Q: The target is a TerB family tellurite resistance protein from Bacteroidota: MNTAYQDLYTGLGYLFYSVAASDGRIPKAETGRLKELIERHWLPYENSRDEFGTDAAYYIDIIFDYAVDQELPAEDAYSNFLEVHAEHKALFDDDLKRLVERTASGIAEAMAGVNKSERAVLNRLHRFLRQ

The starting nanobody is: DVQLVESGGGLVQAGGSLRLSCAASGFTLSPSYLYWGRQAPGKGREWVSGITAKSGNTAYASSVKGRFTISRDNAKNTLYLQMNNLKPEDTALYYCARLVGPKLPRLYWGQGTQVTVSS

The predicted pose of the binder on its target:
């Protein structure tokens, strides 16, 4: 139970990576800026911590860095997010869903505008969250 | 049998330097994603710095950027944190950690080494 937000943020790290990587590899110069955008939305969202006291929202950054370093296929990252959502549906209230979509859109816009691949992922996410 | 053991902490005057070490045993450090965190008295643990496995990219909390340097020596199976221009607010128990597990990974932390910066 008290790892629920840690798992949520892990899933969000994969999701946000999947948006950023939807049309290819993420330039290394962009990763810091994208993580700052993510942190702005999510560090203030709630205050849970892992069993060692680490702010659980840092797991978004940790997983994002992991996925970048592994050059994880965007499709695999999105699938990992779906697994987390399935395990933690109760956390996805309307406020969380809106913040998730706002963050994903912000990432796509920061990648020099929303292209076809990014728009497709954003549309897929929007439909998924409304189900 | 998997352990991370921190050392190199101590008492130092403001403006001084310390180098922390994190010795890994029971696993090979080179494929690991590694982090330093710290916990000041009465506060939660905060992330300080990280280094990725493949590319070796580094990142730092804004409060330490420009003063601290994370590095690893894979041959010695050891992670380092070079801390320069130390300030009293850097006083904390410093921990290293590694990321473990695919898909839903978790941080696993060492026991910590105390750094005390006097004014």
């Amino acid at each position: 139970m008290n790892t629920a937000y840690q798992d949520l943020y892990t899933g969000l790290g994969y999701l946000f990576y999947s948006v950023a990587a939807s049309d290819g590899r993420i330039p290394k110069a962009e990763t810091g800026r994208l993580k700052e955008l993510i942190e702005r939305h999510w560090l203030p969202y709630e205050n849970s911590r892992d069993e060692f006291g680490t702010d659980a929202a840092y797991y978004i950054d940790i997983i994002f860095d992991y996925a970048v370093d592994q050059e994880l296929p965007a499709e695999d990252a999105y699938s990992n997010f779906l697994e987390v959502h399935a395990e933690h549906k109760a956390l996805f209230d309307d406020d969380l869903k809106r913040l998730v979509e706002r963050t994903a859109s912000g990432i796509a816009e920061a990648m020099a505008g929303v292209n076809k691949s990014e728009r497709a992922v954003l549309n897929r996410l929007h439909r998924f969250l409304r189900q | 049998d998997v352990q991370l053991v921190e050392s190199g902490g101590g008492l130092v005057q403001a403006g001084g330097s310390l180098r922390l070490s994190c010795a890994a045993s029971g696993f090979t450090l080179s494929p690991s994603y590694l982090y330093w965190g710290r916990q000041a008295p009465g506060k939660g643990r905060e992330w300080v710095s990280g280094i990725t496995a493949k590319s070796g990219n580094t990142a730092y909390a804004s409060s330490v950027k420009g003063r601290f340097t994370i590095s690893r020596d894979n041959a010695k199976n050891t992670l380092y944190l070079q801390m320069n221009n130390l300030k009293p607010e850097d006083t904390a128990l410093y921990y290293c950690a590694r990321l473990v597990g695919p898909k839903l990974p978790r941080l696993y932390w060492g026991q910590g080494t105390q750094v005390t910066v006097s004014s």

A: All the structures and binding outcomes here are computed predictions, not measurements.

Q: Numbering each chain sequentially, the first mutant has K54G in CDR2 and L99I in CDR3. K54 rests against target D69 and hydrogen-bonds to it through the backbone, while L99 touches target I62. What happens?

A: It ranks lower than the start, which remains the working design, and has no reliable pose. Glycine may loosen the loop, or isoleucine may fit poorly, but the two effects can't be separated.

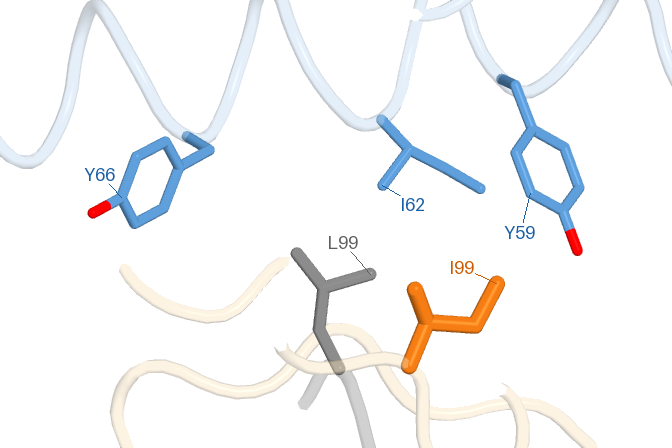
L99I near target Y59, I62 and Y66, with the old side chain gray, the new one orange and target residues blue. Only one of the repeated predictions is pictured each time, with dashes for its possible hydrogen bonds; the description keeps to bonds found in a majority of the models.

Q: What about N57Q with K103N? N57 in CDR2 only grazes target K28, and K103 in CDR3 forms a salt bridge with target E83.

A: Predicted affinity decreases, and the placement is uncertain. Losing the charge pair is a plausible cause, though N57Q could contribute.

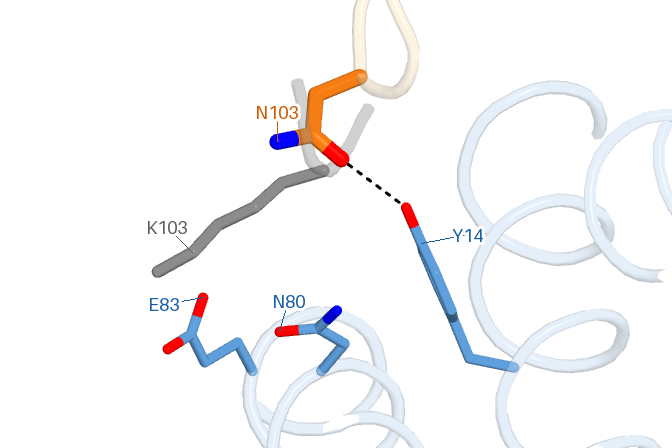
K103N beside target Y14, N80 and E83.

Q: R106 in CDR3 lies against target Q6 and makes a salt bridge with target D7. How does R106T fare?

A: This mutant ranks lower, with no dependable pose. Threonine can't form that salt bridge, and in this design probably nothing makes up the loss.

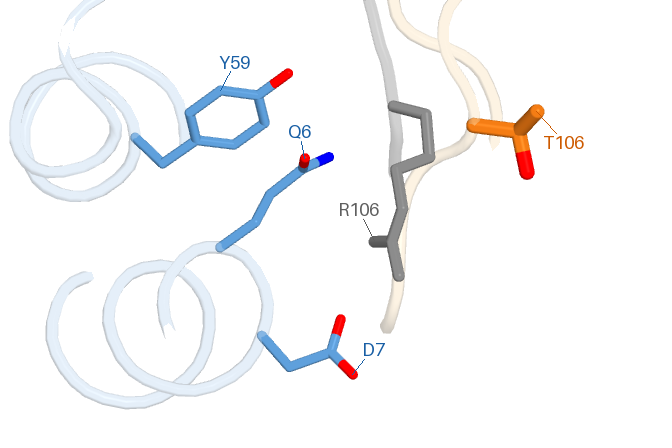
R106T with target Q6, D7 and Y59.

Q: And A53D with L107N? The backbone of A53 in CDR2 hydrogen-bonds to target D69. L107 in CDR3 both leans on target Y59 and bonds to it through the backbone.

A: Predicted affinity decreases sharply, and the new contacts are unclear. Aspartate may repel the target's D69, while asparagine gives up a hydrophobic surface suited to an aromatic ring. Either could be responsible.

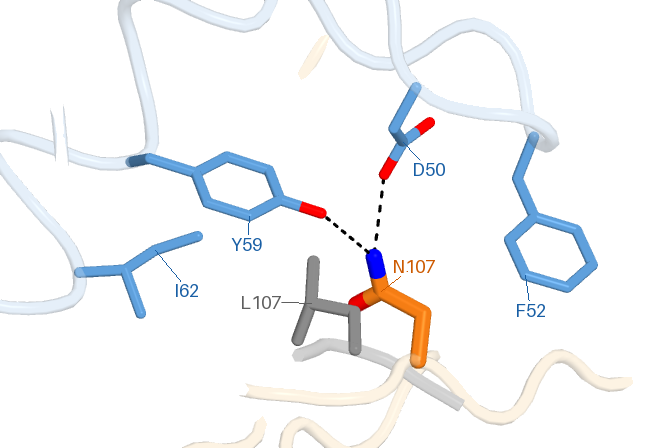
L107N among target D50, F52, Y59 and I62.

Q: K54D reverses the charge of the lysine lying against target D69. What does that do?

A: It ranks lower. No trustworthy pose emerges, but repulsion between neighboring aspartates is a reasonable inference.

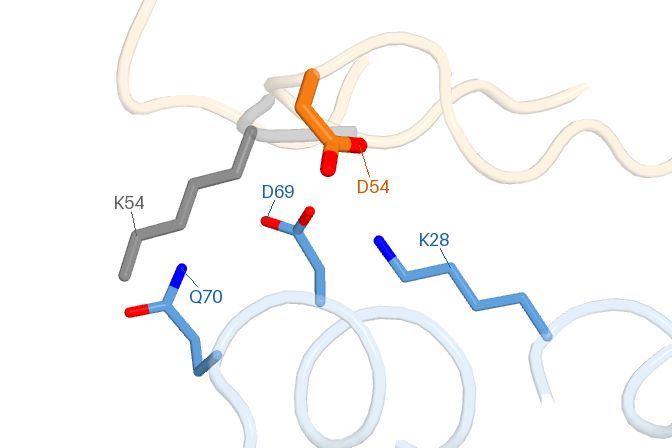
K54D near target K28, D69 and Q70.

Q: Y35 in CDR1 touches target I62, and A53 has its backbone bond to target D69. What comes of Y35I with A53R?

A: Predicted affinity is essentially unchanged, so neither is kept. I35 has no stable contact. R53 retains the backbone bond, rests on target D69 and adds a hydrogen bond to that residue's backbone. Binder Y33 also shifts from target Y66 and D69 to D65. Gains and losses may cancel.

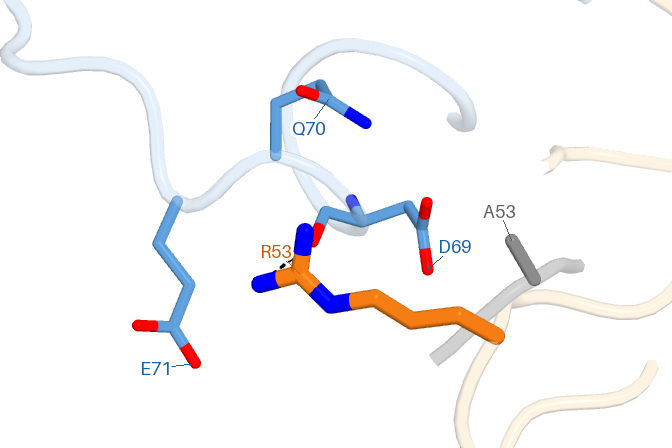
A53R beside target D69, Q70 and E71.

Q: A53H and K54Y put rings at two positions whose backbones bond to target D69. How does the pair rank?

A: Lower, and without a clear pose. The rings might crowd the loop, or the lysine's charge might be missed beside this acidic patch.

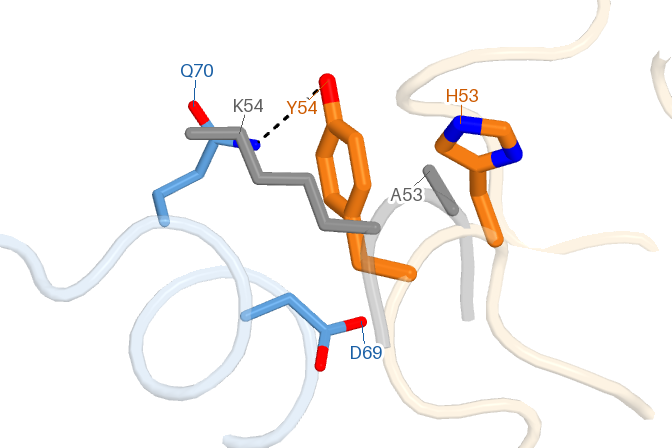
A53H and K54Y with target D69 and Q70.

Q: L107I swaps the leucine against target Y59 for its isomer. What is the result?

A: Predicted affinity decreases, and the binder's position becomes uncertain. Both residues are hydrophobic, so shape probably matters. Isoleucine branches closer to the backbone, which could disturb the packing or the backbone hydrogen bond.

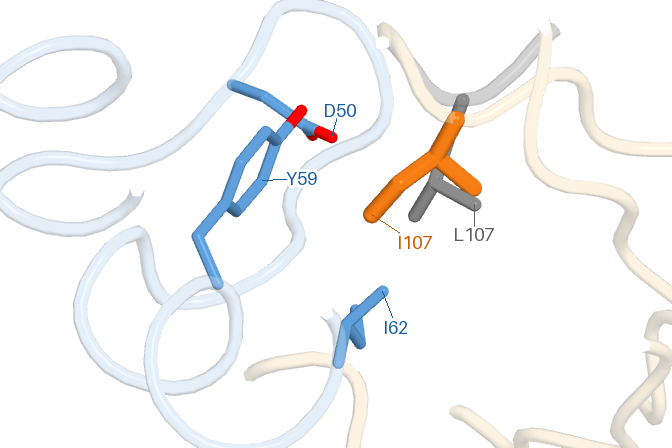
L107I near target D50, Y59 and I62.

Q: How about Y35V with L104Q? Y35 sits against target I62, and L104 in CDR3 against target T10.

A: The mutant ranks lower, leaving the starting sequence as the working design. Its contacts can't be read reliably. Valine may be too short to reach, and glutamine may be too polar for the leucine's spot.

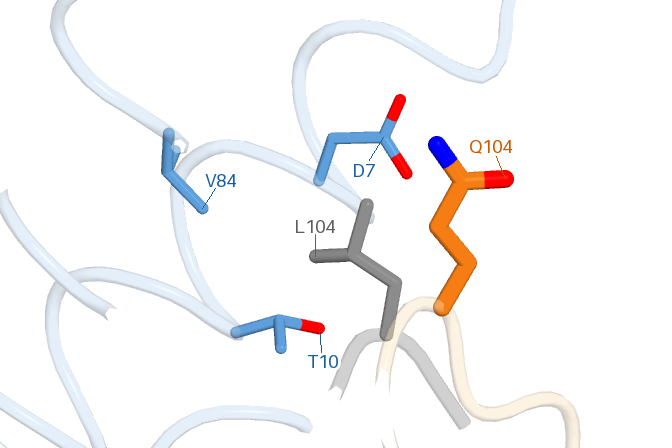
L104Q with target D7, T10 and V84.

Q: Y33 in CDR1 contacts target Y66 and D69 and hydrogen-bonds to target D69 and Q70. What does Y33D do?

A: Predicted affinity increases, and this becomes the working design. D33 loses the tyrosine's contacts and sits close to the like charge of target D69, so the contacts don't explain the gain.

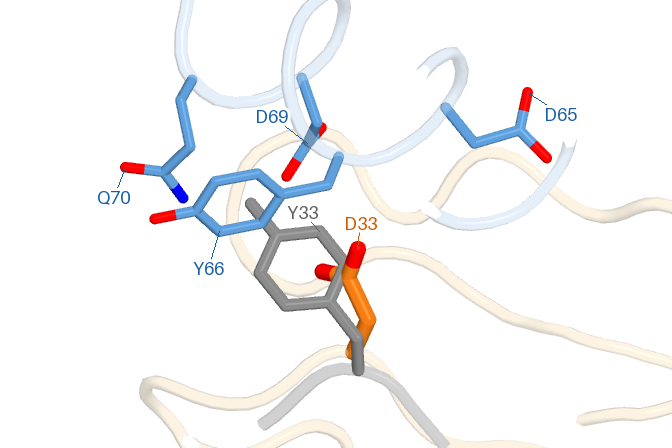
Y33D beside target D65, Y66, D69 and Q70.

Q: On that background, L104V shortens the side chain touching target T10. Does the ranking move?

A: Hardly, so leucine stays. V104 touches target T10 and V84, and binder L107 gains a backbone bond to target Q6. Meanwhile, binder R45 and A53 lose backbone bonds to target G53 and D69, respectively. The site seems to tolerate a smaller hydrophobic residue.

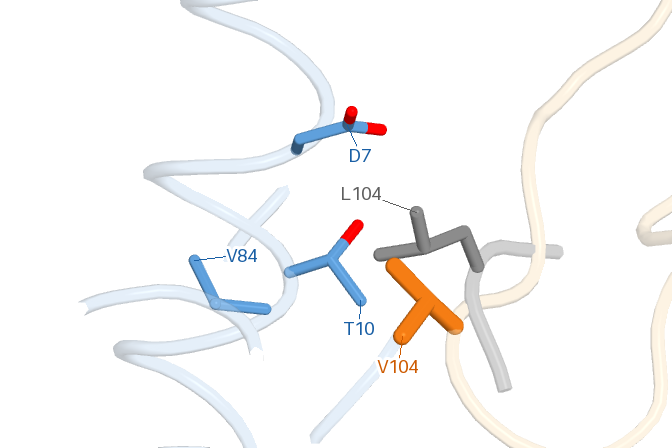
L104V near target D7, T10 and V84.

Q: What about K54R with S55K in CDR2? Both old residues bond to target D69 through their backbones. K54 also lies against target D69 and Q70, and the S55 hydroxyl bonds to that same aspartate.

A: The pair ranks higher and joins the working design. Both backbone bonds persist. K55 lies along target D69 and E71 and forms a salt bridge with the latter, despite the positive target R25 nearby. Binder T52 gains contact with target D65. The new charge pair is a likely contributor, though neither mutation appears alone.

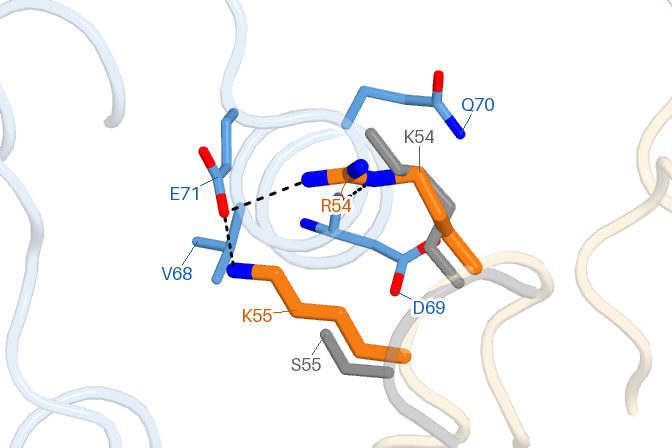
S55K and K54R with target V68, D69, Q70 and E71.

Q: K103 now has a backbone bond to target Y14, and both touches and forms a salt bridge with target E83. What happens with K103F?

A: Predicted affinity holds about level, and lysine is retained. F103 keeps the backbone bond and spreads over target N80, E83 and V84. Binder R54 gains a bond to the backbone of target Q70, while binder R45 loses its packing against target G53. The ring's broader contact may offset the missing salt bridge.

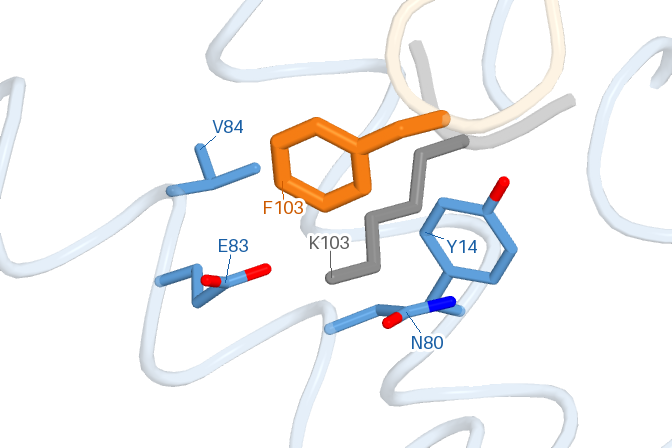
K103F among target Y14, N80, E83 and V84.

Q: And R54N with L107R? R54 has its backbone bond to target D69. L107 has one to target Y59 and nestles against that tyrosine and target I62.

A: This mutant ranks far lower and has no convincing pose. A long, charged arginine probably suits that hydrophobic spot poorly, although removing the positive charge at binder position 54 may also cost something.

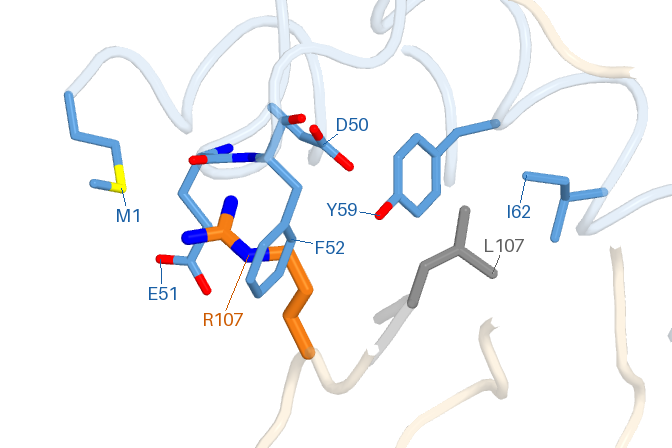
L107R, laid onto the earlier design's pose, with target M1, D50, E51, F52, Y59 and I62.

Q: Y35L and R106I replace the tyrosine against target I62 and the arginine engaging target Q6 and D7. How do they fare?

A: There is a large decrease in predicted affinity, and the pose is unresolved. Isoleucine's side chain offers neither a salt bridge nor a hydrogen bond to those polar neighbors, which may matter, and leucine may not reproduce the tyrosine's fit.

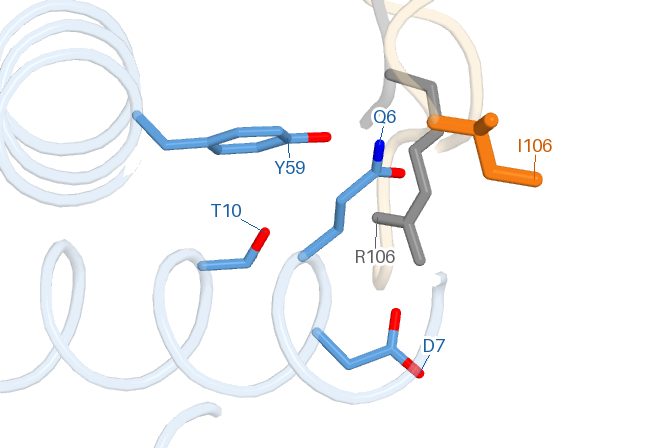
R106I beside target Q6, D7, T10 and Y59.

Q: What about P102D with R106T? P102 in CDR3 just brushes target Y14 and Y66, while R106 still rests on target Q6 and pairs with target D7.

A: The mutant ranks higher, and both mutations are kept. D102 makes a backbone hydrogen bond to target Y14, and T106 hydrogen-bonds to target Q6 and Y59. Binder R45 and L107 lose their packing against target G53 and Y59, respectively. The new bonds may outweigh the lost salt bridge. Since R106T alone ranks lower in the starting sequence, its effect seems to depend on P102D or the other retained mutations, or else P102D outweighs its cost.

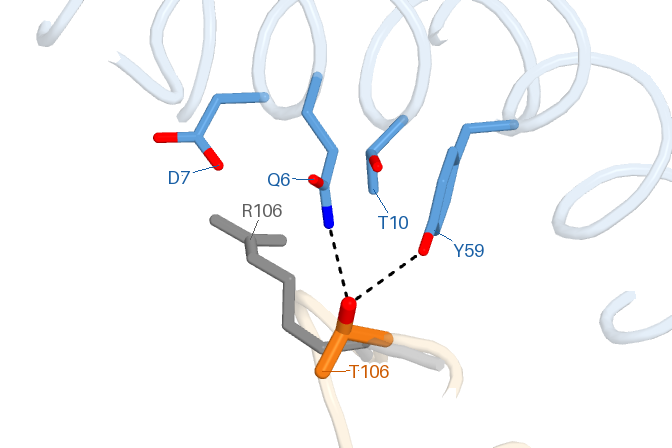
R106T near target Q6, D7, T10 and Y59.

Q: Which design ranks highest overall?

A: The one carrying Y33D, K54R, S55K, P102D and R106T. It ranks far higher than the start, with a confidently predicted interface: DVQLVESGGGLVQAGGSLRLSCAASGFTLSPSDLYWGRQAPGKGREWVSGITARKGNTAYASSVKGRFTISRDNAKNTLYLQMNNLKPEDTALYYCARLVGDKLPTLYWGQGTQVTVSS

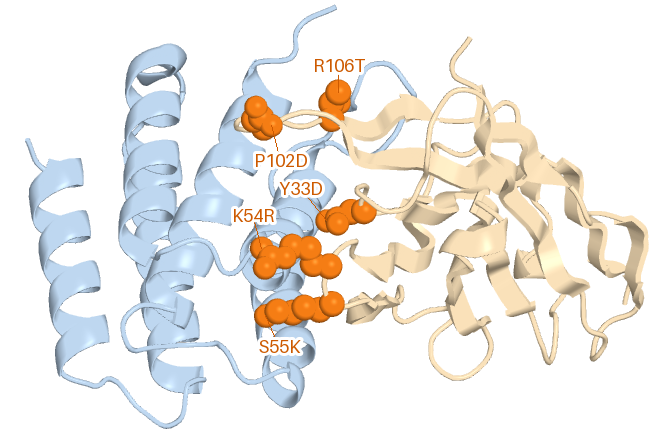
The whole final complex, with the target pale blue, the binder pale orange and the side chains that differ from the start as orange spheres.

Q: What does this target want from a binder?

A: The predictions favor a CDR2 that grips target D69 through the backbone of binder positions 53 to 55, helped by the T52 hydroxyl. Positive side chains seem to suit positions 54 and 55, with the latter reaching target E71.

They also favor hydrophobic cover in the middle of the site. Binder Y35, L99 and L107 meet target I62, and binder P105 and L104 meet target I63 and T10, respectively. Framework W47 and W109 rest on target Y58 and F52, though, like P105, they are never varied. Leucine looks preferred at binder position 107, where even isoleucine ranks lower, while position 104 also accepts valine.

Around that patch, the backbone of binder positions 102 and 103 bonds to target Y14, and position 103 takes lysine or phenylalanine against target E83. Binder position 106 appears to want a polar side chain, arginine or threonine depending on context. At binder position 33, aspartate is favored over tyrosine for no evident reason.

The predictions argue against an acid at binder position 54 and against replacing L107. Less firmly, because the evidence comes from paired mutations, they discourage shrinking binder Y35, putting rings at both 53 and 54, or making position 106 hydrophobic.